# Substitutions in an antibody Fv designed against a YlxR domain-containing protein

Target, a YlxR domain-containing protein from Bacillota: MKVRKMPLRKCIGCMESKPKKELIRIVRSKDGEMKLDVTGKSAGRGAYICNDMDCFKKMHKKKGLNKAFQQEVDEAIYKQLQEELIKNGE

Starting Fv, with each chain numbered sequentially: VH: EVQLVESGGGLVQPGRSLTLSCGASGFTFDNYYMHWVRQAPGKGLEWVSGINVSSGRTGYADSVKGRFIISRDNAKNSLYLHMRSLTAEDTALYYCAKDPLLYSRSDELEKYWGQGTLVTVSS VL: QSVLTQPPSVSAAPGQKVAISCSGSTSDDDFYSVSWYQQFPGTAPKLLLYDNNKRPSGIPDRFSGSKSGTSATLGITGLQTGDEAVYFCSTFDFYEVTTLFGGGTKLTVL

Predicted structure:
């Protein structure tokens, strides 16, 4: 019986590779807005982060969204996504 | 028109309690972190307390921790500061302030601070 | 303990330019956005800049801001006598829900 391996993605906070299902996807829409993609099925470019506020803070400190999406990302978007992460963990 | 109106200040004796209120209008109150900031006569600005939009996360300056409680009622567009165990060092003009890091796009010509309410703690 | 340091005063002639510095006491300033406030005597502070360099509606572009590492700068060009005020910098950590203010800089226009 073959053992199936889960796809791995790198957390942009702690930089550890983890199974994709253990991570939260952040997706950029064509309008340039960013959201948490809790279903994992939204169209567009995605980045992955642990469901962990410490990883979010590490990512924020090093401008991880700016790097991942190769664009300037306003502090308001970081605040919005941080609030979305809090709601998702409830 | 955006308005932030503080009330509830006055003269109180040391050791007493006082509750400040701030009524907000003209913007989507629920979208903003809110703050209390105070200014003693002839002094600079001192942040007192802050509160986030939805989860009730709060922060306090060390000088007021354990004595002051910030709260908000989003249904009434209101911010509160309950102050206990007041001392002369709490004498200041207390401002209600909207955090400028925007959650909403509708903010042209936006007022970010109220006019303040004076708290005087004296015998 | 975290603190924001500003010079107590600066001065320049009308038409000239000034820079007002704001320095943090920690190495974490790339993490926080910086805001700047203007206060005239007897009035509430007024927001000049937020998120390091963004101007609210109604603030002329002769007010500018920058942030580098542990320091931020408010730049004012084309100085007018009406710019004479106290200027405060501020940072907000929305993870800890904490704010710091600088001690303020008195601008004199001579």
């Amino acid at each position: 019986m073959k053992v199936r391996k889960m796809p791995l993605r790198k957390c942009i906070g702690c930089m550890e590779s983890k199974p994709k299902k253990e991570l939260i996807r952040i997706v950029r829409s064509k309008d340039g807005e960013m959201k948490l993609d809790v279903t994992g099925k939204s169209a567009g470019r995605g980045a992955y982060i642990c469901n962990d506020m410490d990883c979010f803070k590490k990512m924020h400190k090093k401008k991880g969204l700016n790097k991942a999406f190769q664009q300037e990302v306003d502090e308001a978007i970081y605040k919005q996504l941080q609030e979305e992460l809090i709601k998702n963990g409830e | 028109e955006v308005q932030l109106v503080e009330s509830g200040g006055g003269l109180v004796q040391p050791g007493r309690s006082l509750t400040l209120s701030c009524g907000a209008s003209g913007f989507t109150f629920d979208n903003y972190y809110m703050h209390w900031v105070r200014q003693a006569p002839g002094k600079g600005l001192e942040w007192v307390s802050g509160i986030n939009v939805s989860s009730g996360r709060t922060g306090y300056a060390d000088s007021v921790k354990g004595r002051f409680i910030i709260s908000r009622d989003n249904a009434k567009n209101s911010l509160y500061l309950h102050m206990r165990s007041l001392t002369a060092e709490d004498t200041a003009l207390y401002y209600c302030a909207k955090d400028p890091l925007l959650y909403s796009r509708s903010d042209e010509l936006e007022k970010y601070w109220g006019q303040g309410t004076l708290v005087t703690v004296s015998s | 303990q975290s603190v924001l340091t500003q010079p107590p005063s600066v001065s320049a002639a009308p038409g000239q330019k000034v820079a007002i510095s704001c320095s943090g006491s920690t190495s974490d300033d790339d993490f926080y956005s910086v805001s700047w406030y203007q206060q005239f005597p007897g009035t509430a502070p007024k927001l000049l800049l937020y998120d390091n360099n963004k101007r609210p509606s109604g603030i002329p572009d002769r007010f500018s801001g920058s942030k580098s590492g542990t320091s931020a700068t408010l730049g004012i060009t084309g100085l007018q006598t009406g710019d004479e005020a106290v200027y405060f910098c501020s940072t907000f950590d929305f993870y800890e829900v904490t704010t710091l203010f600088g001690g303020g800089t008195k601008l004199t226009v001579l």

All structures and binding outcomes described here were predicted by computation, and none was measured.

## CDR-H2 and the light-chain contacts

The first variant, H:V53→L + H:S54→N + L:F31→Y, scored below the starting design (H: and L: mark the binder's heavy and light chains; target residues have no prefix). In the parent, H:V53 of CDR-H2 rested against E83, its neighbor H:S54 had no consistent contact, and L:F31 of CDR-L1 lay against H60 and K61. The variant could not be placed reliably on the target, so the decline could not be traced to any one substitution.

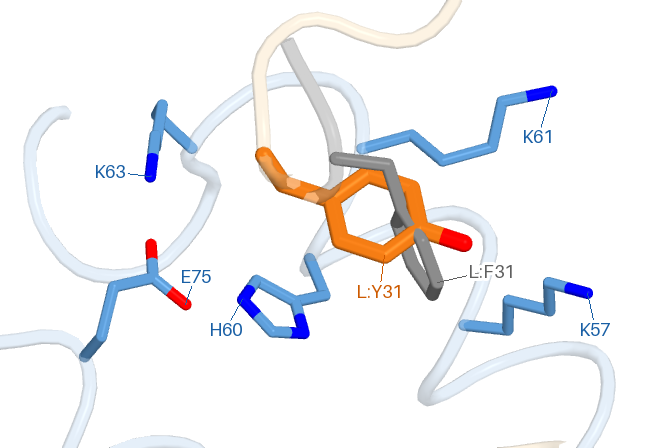
L:F31→Y near target K57, H60 and K61, with the old side chain in gray, the new one in orange and target residues in blue. Dashes in these pictures mark polar contacts in a single prediction; the text follows the consensus of the predictions, so the two can differ.

With H:S54→T + H:S55→G + L:K54→Q, predicted affinity was far lower, and the binding orientation was uncertain. Neither CDR-H2 serine had engaged the target steadily, whereas L:K54 of CDR-L2 had formed a salt bridge with D74. Neutral glutamine cannot preserve that charge pair, which may explain the loss, although a loop loosened by glycine could also have contributed.

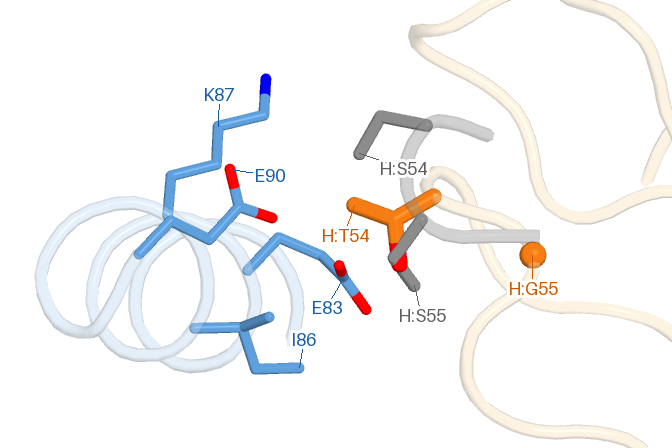
H:S54→T + H:S55→G, shown with target E83, I86, K87 and E90.

## CDR-H3 and neighboring loops

H:Y103→N was predicted to improve binding. The tyrosine in CDR-H3 had made no lasting contact, while asparagine grazed A76 and Q80 on a target helix. A short amide, able to donate and accept hydrogen bonds, probably suited this partly polar surface better than a large ring. This variant became the parent.

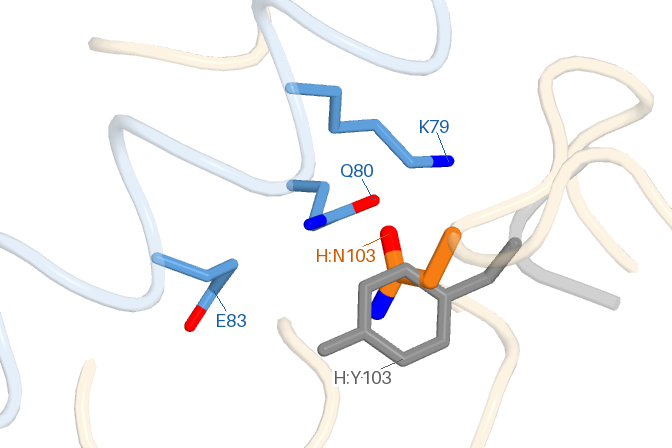
H:Y103→N beside target K79, Q80 and E83.

On its own, L:F31→Y scored far below the new parent. The CDR-L1 phenylalanine no longer held a steady contact in this background, and the tyrosine variant gave no dependable complex. The contacts did not explain why one added hydroxyl cost so much here.

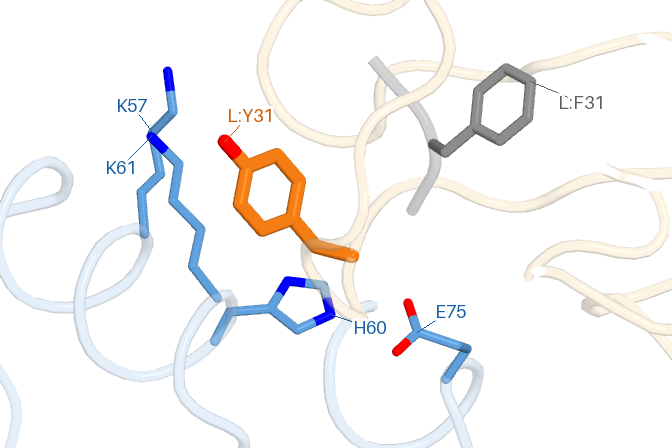
L:F31→Y, with the variant overlaid on the earlier design's pose near target K57, H60, K61 and E75.

The single substitution H:V53→L was predicted to be harmful. Leucine lay against E83 just as valine had, but two contacts disappeared elsewhere: H:L101 with E75, and L:F94 with Y78. The longer CDR-H2 side chain gained no new partner and may have shifted how this particular parent sat on the target.

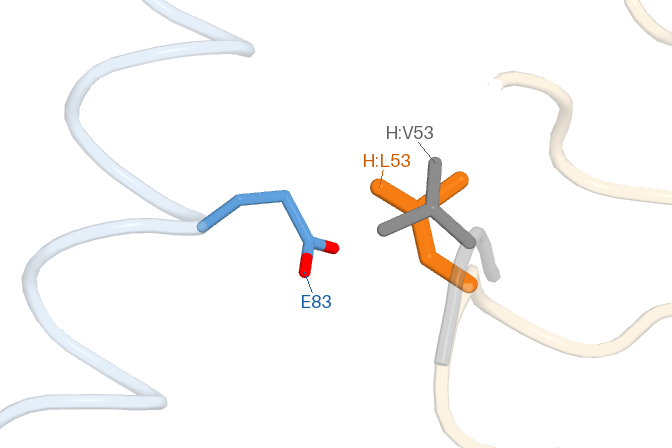
H:V53→L next to target E83.

Predicted affinity was also lower with L:K54→R. Arginine retained the CDR-L2 salt bridge to D74, a target loop residue, so the contacts alone did not account for the result. Its broad guanidinium group may have fitted less well than lysine's compact amine.

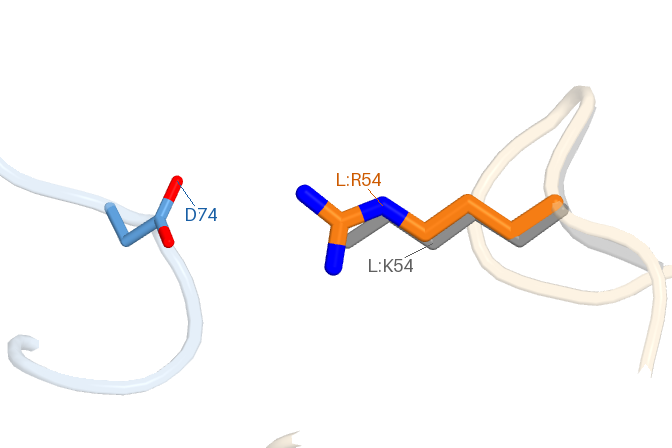
L:K54→R at target D74, with the old binder overlaid on the new pose.

Three CDR-H3 substitutions, H:L102→F + H:N103→Y + H:R105→P, together were predicted to impair binding. Phenylalanine only brushed A76 and K79, as leucine had. The returning tyrosine gave up asparagine's light contacts with A76 and Q80, and proline removed the salt bridge between H:R105 and target E33. Either loss could have mattered, as could proline's restriction of the loop backbone.

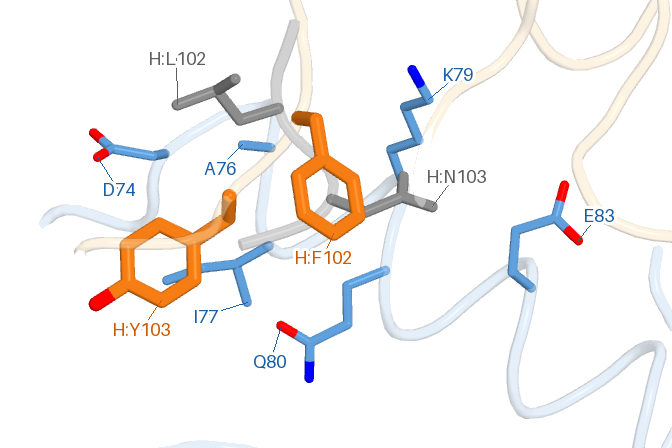
H:L102→F + H:N103→Y, shown with target A76, K79, Q80 and E83.

The combination H:L102→E + L:F31→Y + L:N53→S scored above the parent. Glutamate in CDR-H3 kept only marginal contact with A76 and K79, and position 53 of CDR-L2 had no steady partner before or after. L:Y31 settled against H60 and K61, which phenylalanine had not held in the parent, and H:R57 gained a hydrogen bond to Q82.

An aromatic ring is well suited to a histidine and the aliphatic stem of a lysine, and an acid near K79 could have been electrostatically favorable. No single substitution could be credited, however. Since L:F31→Y alone had scored far below the same parent, its effect appeared to depend on the accompanying changes. All three were carried forward.

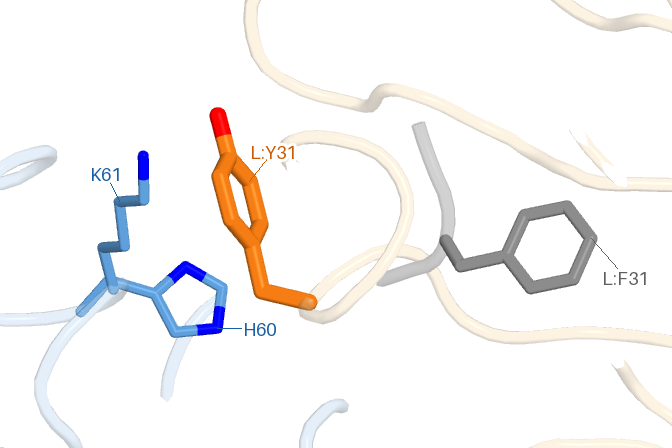
L:F31→Y at target H60 and K61, with the old binder overlaid on the new pose.

## The edge of CDR-H2 and the charged contacts

H:G56→S was predicted to be helpful. Glycine had no regular partner, whereas serine just reached I86, near the end of a target helix, and E90 beyond it. A small polar side chain may have extended the edge of the interface or steadied CDR-H2, as serine allows fewer backbone conformations than glycine. The substitution was kept in the next parent.

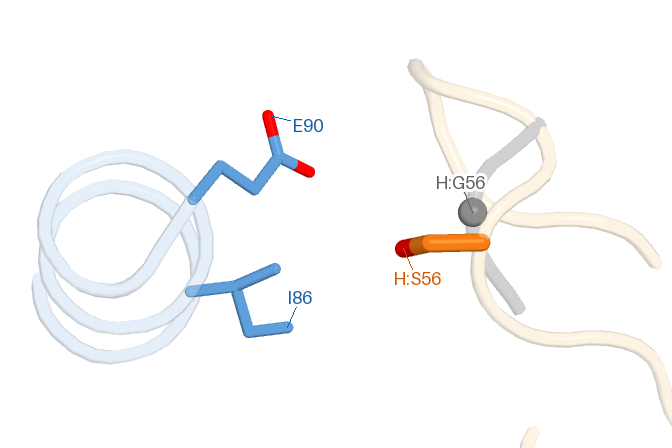
H:G56→S near target I86 and E90.

H:S56→F + H:D99→E + L:K54→P was predicted to impair binding severely, and no reliable complex emerged. In the parent, H:S56 lightly touched I86 and E90, H:D99 of CDR-H3 paired with K79, and L:K54 paired with D74. The variant put a bulky ring at the first site, lengthened the acid at the second and removed the positive charge at the third. Each was a plausible cause, but their effects could not be separated.

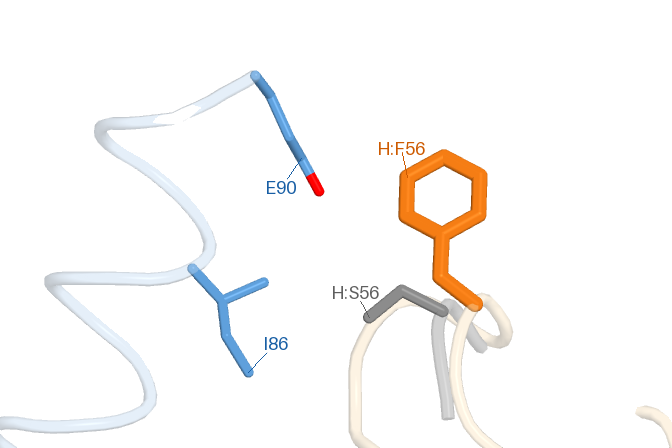
H:S56→F, with the variant overlaid on the earlier design's pose near target I86 and E90.

## Charged and nonpolar contacts along the target helices

Predicted affinity was much lower for L:D28→Y + L:D30→E + L:F94→L, whose position on the target was left unresolved. In CDR-L1, L:D28 had both packed against K61 and formed a salt bridge with it, while L:D30 had no stable contact. L:F94 of CDR-L3 had nestled among H60, Y78, K79 and Q82. The variant thus removed a charge pair and a central aromatic ring at once, and either might have undermined the complex.

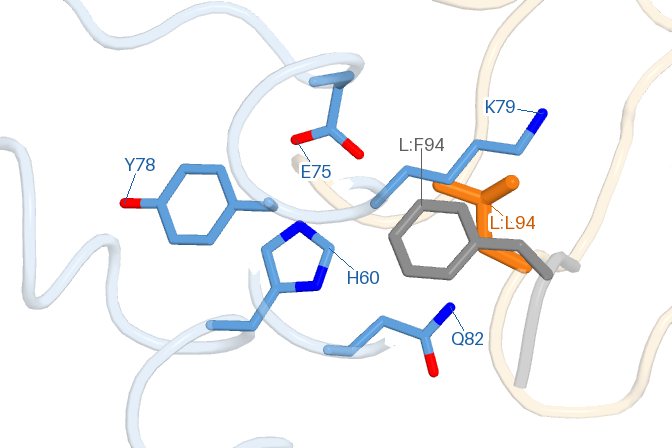
L:F94→L, with the variant overlaid on the earlier design's pose among target H60, Y78, K79 and Q82.

Tested in the current parent, H:V53→L was predicted to be harmless, scoring about the same. Leucine again matched valine's contact with E83, this time without the losses elsewhere. The extra carbon brought no advantage in either background, and its cost seemed to depend on the surrounding sequence. Valine was retained.

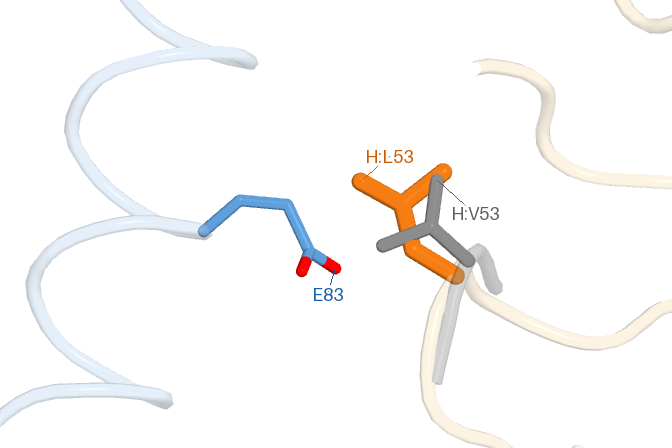
H:V53→L against target E83.

H:L101→N scored far below the parent. This CDR-H3 leucine had lain across E75, A76 and K79, with a backbone hydrogen bond to K79. The asparagine variant had no well-defined binding mode. Although E75 and K79 carry charged tips, their stems and the methyl group of A76 offer a nonpolar surface, which a short amide would probably cover poorly.

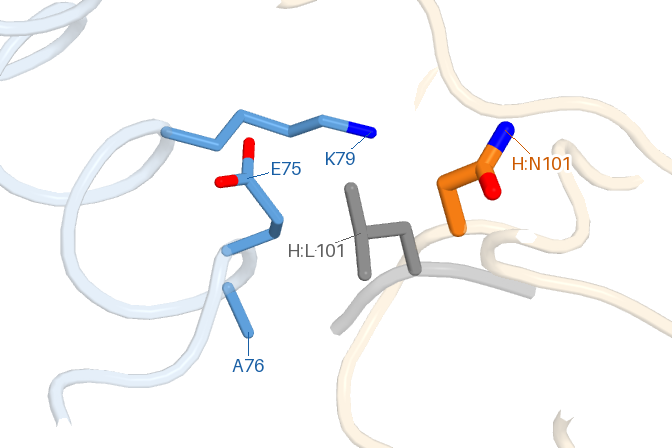
H:L101→N beside target E75, A76 and K79.

With H:L101→Y, predicted affinity was lower than the parent's. Tyrosine still covered E75 and A76, but lost both the packing and the backbone hydrogen bond with K79. Meanwhile L:D51 gained a hydrogen bond to the E75 backbone and came close to that residue's like charge. The ring apparently supplied some of the required nonpolar surface, in a shape that fitted less well.

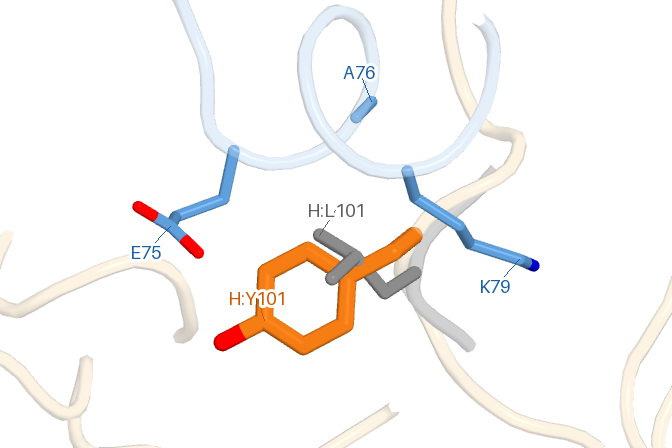
H:L101→Y beside target E75, A76 and K79.

H:L101→G was predicted to be very harmful. Glycine removed the side chain that had covered E75, A76 and K79, and the complex could not be modelled with confidence. Taken with the asparagine and tyrosine variants, this suggested that the site needed nonpolar bulk and that an available backbone was not enough.

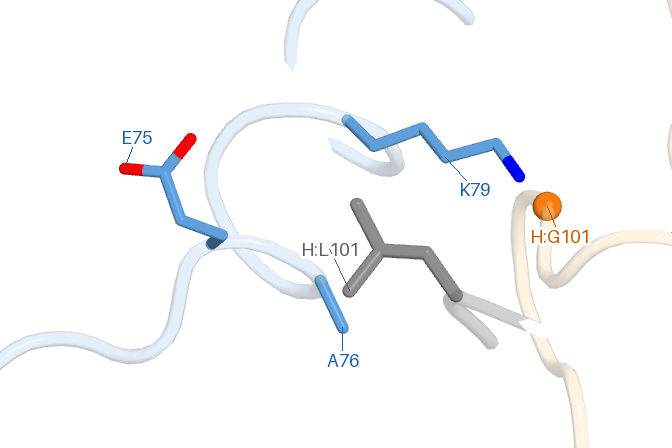
H:L101→G, with the variant overlaid on the earlier design's pose at target E75, A76 and K79.

L:F94→L by itself scored far below the parent and yielded no trustworthy placement. The CDR-L3 phenylalanine had bridged H60 on one helical segment and Y78, K79 and Q82 on another. Leucine is also hydrophobic, so the loss probably reflected the missing size and flat face of the ring. This substitution could have sufficed to explain the earlier result with L:D28→Y + L:D30→E + L:F94→L, leaving the effects of the other two unknown.

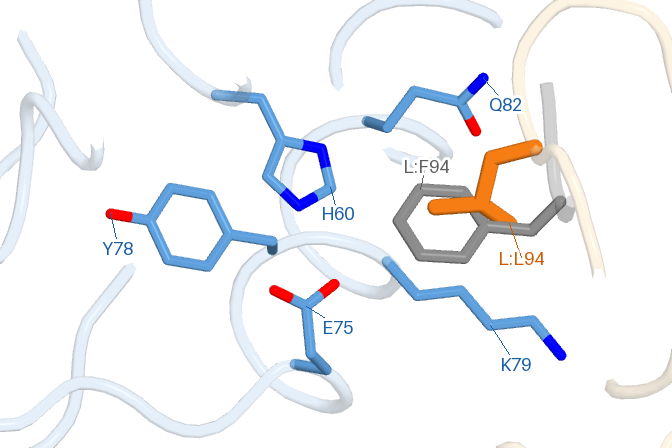
L:F94→L among target H60, Y78, K79 and Q82.

## The interface as a whole

The best design carried H:G56→S + H:L102→E + H:Y103→N + L:F31→Y + L:N53→S. It scored far above the starting Fv, and its interface was predicted with confidence.

Sequence of the best design: VH: EVQLVESGGGLVQPGRSLTLSCGASGFTFDNYYMHWVRQAPGKGLEWVSGINVSSSRTGYADSVKGRFIISRDNAKNSLYLHMRSLTAEDTALYYCAKDPLENSRSDELEKYWGQGTLVTVSS VL: QSVLTQPPSVSAAPGQKVAISCSGSTSDDDYYSVSWYQQFPGTAPKLLLYDNSKRPSGIPDRFSGSKSGTSATLGITGLQTGDEAVYFCSTFDFYEVTTLFGGGTKLTVL

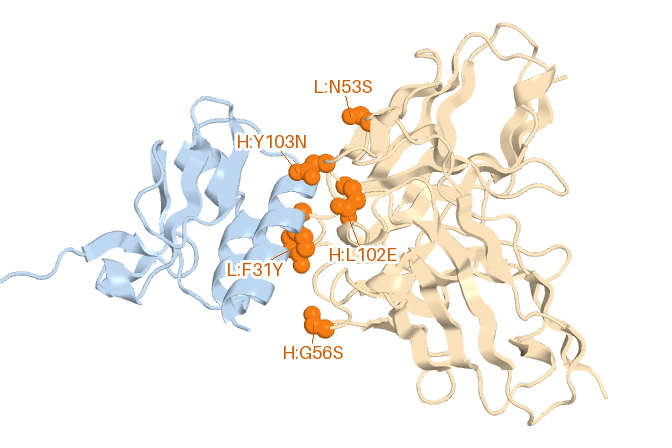
The whole final complex, with the target in pale blue, the binder in pale orange and side chains that differ from the start as orange spheres.

The predictions favored close nonpolar packing along the target's helices. The clearest preferences were for leucine at H:101, over E75, A76 and K79, and for phenylalanine at L:94, among H60, Y78, K79 and Q82. Other aromatic residues extended this surface. L:Y95 contacted M53, F56, K57, H60 and Q82, with a hydrogen bond to H60, while H:Y33 packed against K79 and E83 and hydrogen-bonded to Q82 and E83. Neither tyrosine was varied. L:Y31 covered H60 and K61 but was favored only in combination.

Complementary charges accompanied this packing in the model: H:D99 with K79, L:D28 with K61, L:E96 with K57, and L:K54 with D74, where lysine was preferred to arginine. Small residues suited the margins. H:N103 ultimately packed against A76 and hydrogen-bonded to Q80, H:S56 was favored over glycine near I86 and E90, and valine sufficed at H:53 beside the hydrogen bond from H:N52 to E83.

The predictions argued against removing the side chain at H:101 or making it polar or aromatic, replacing the ring at L:94 with leucine, and placing tyrosine at H:103. They also favored preserving the salt bridges, although these were only ever removed alongside other substitutions.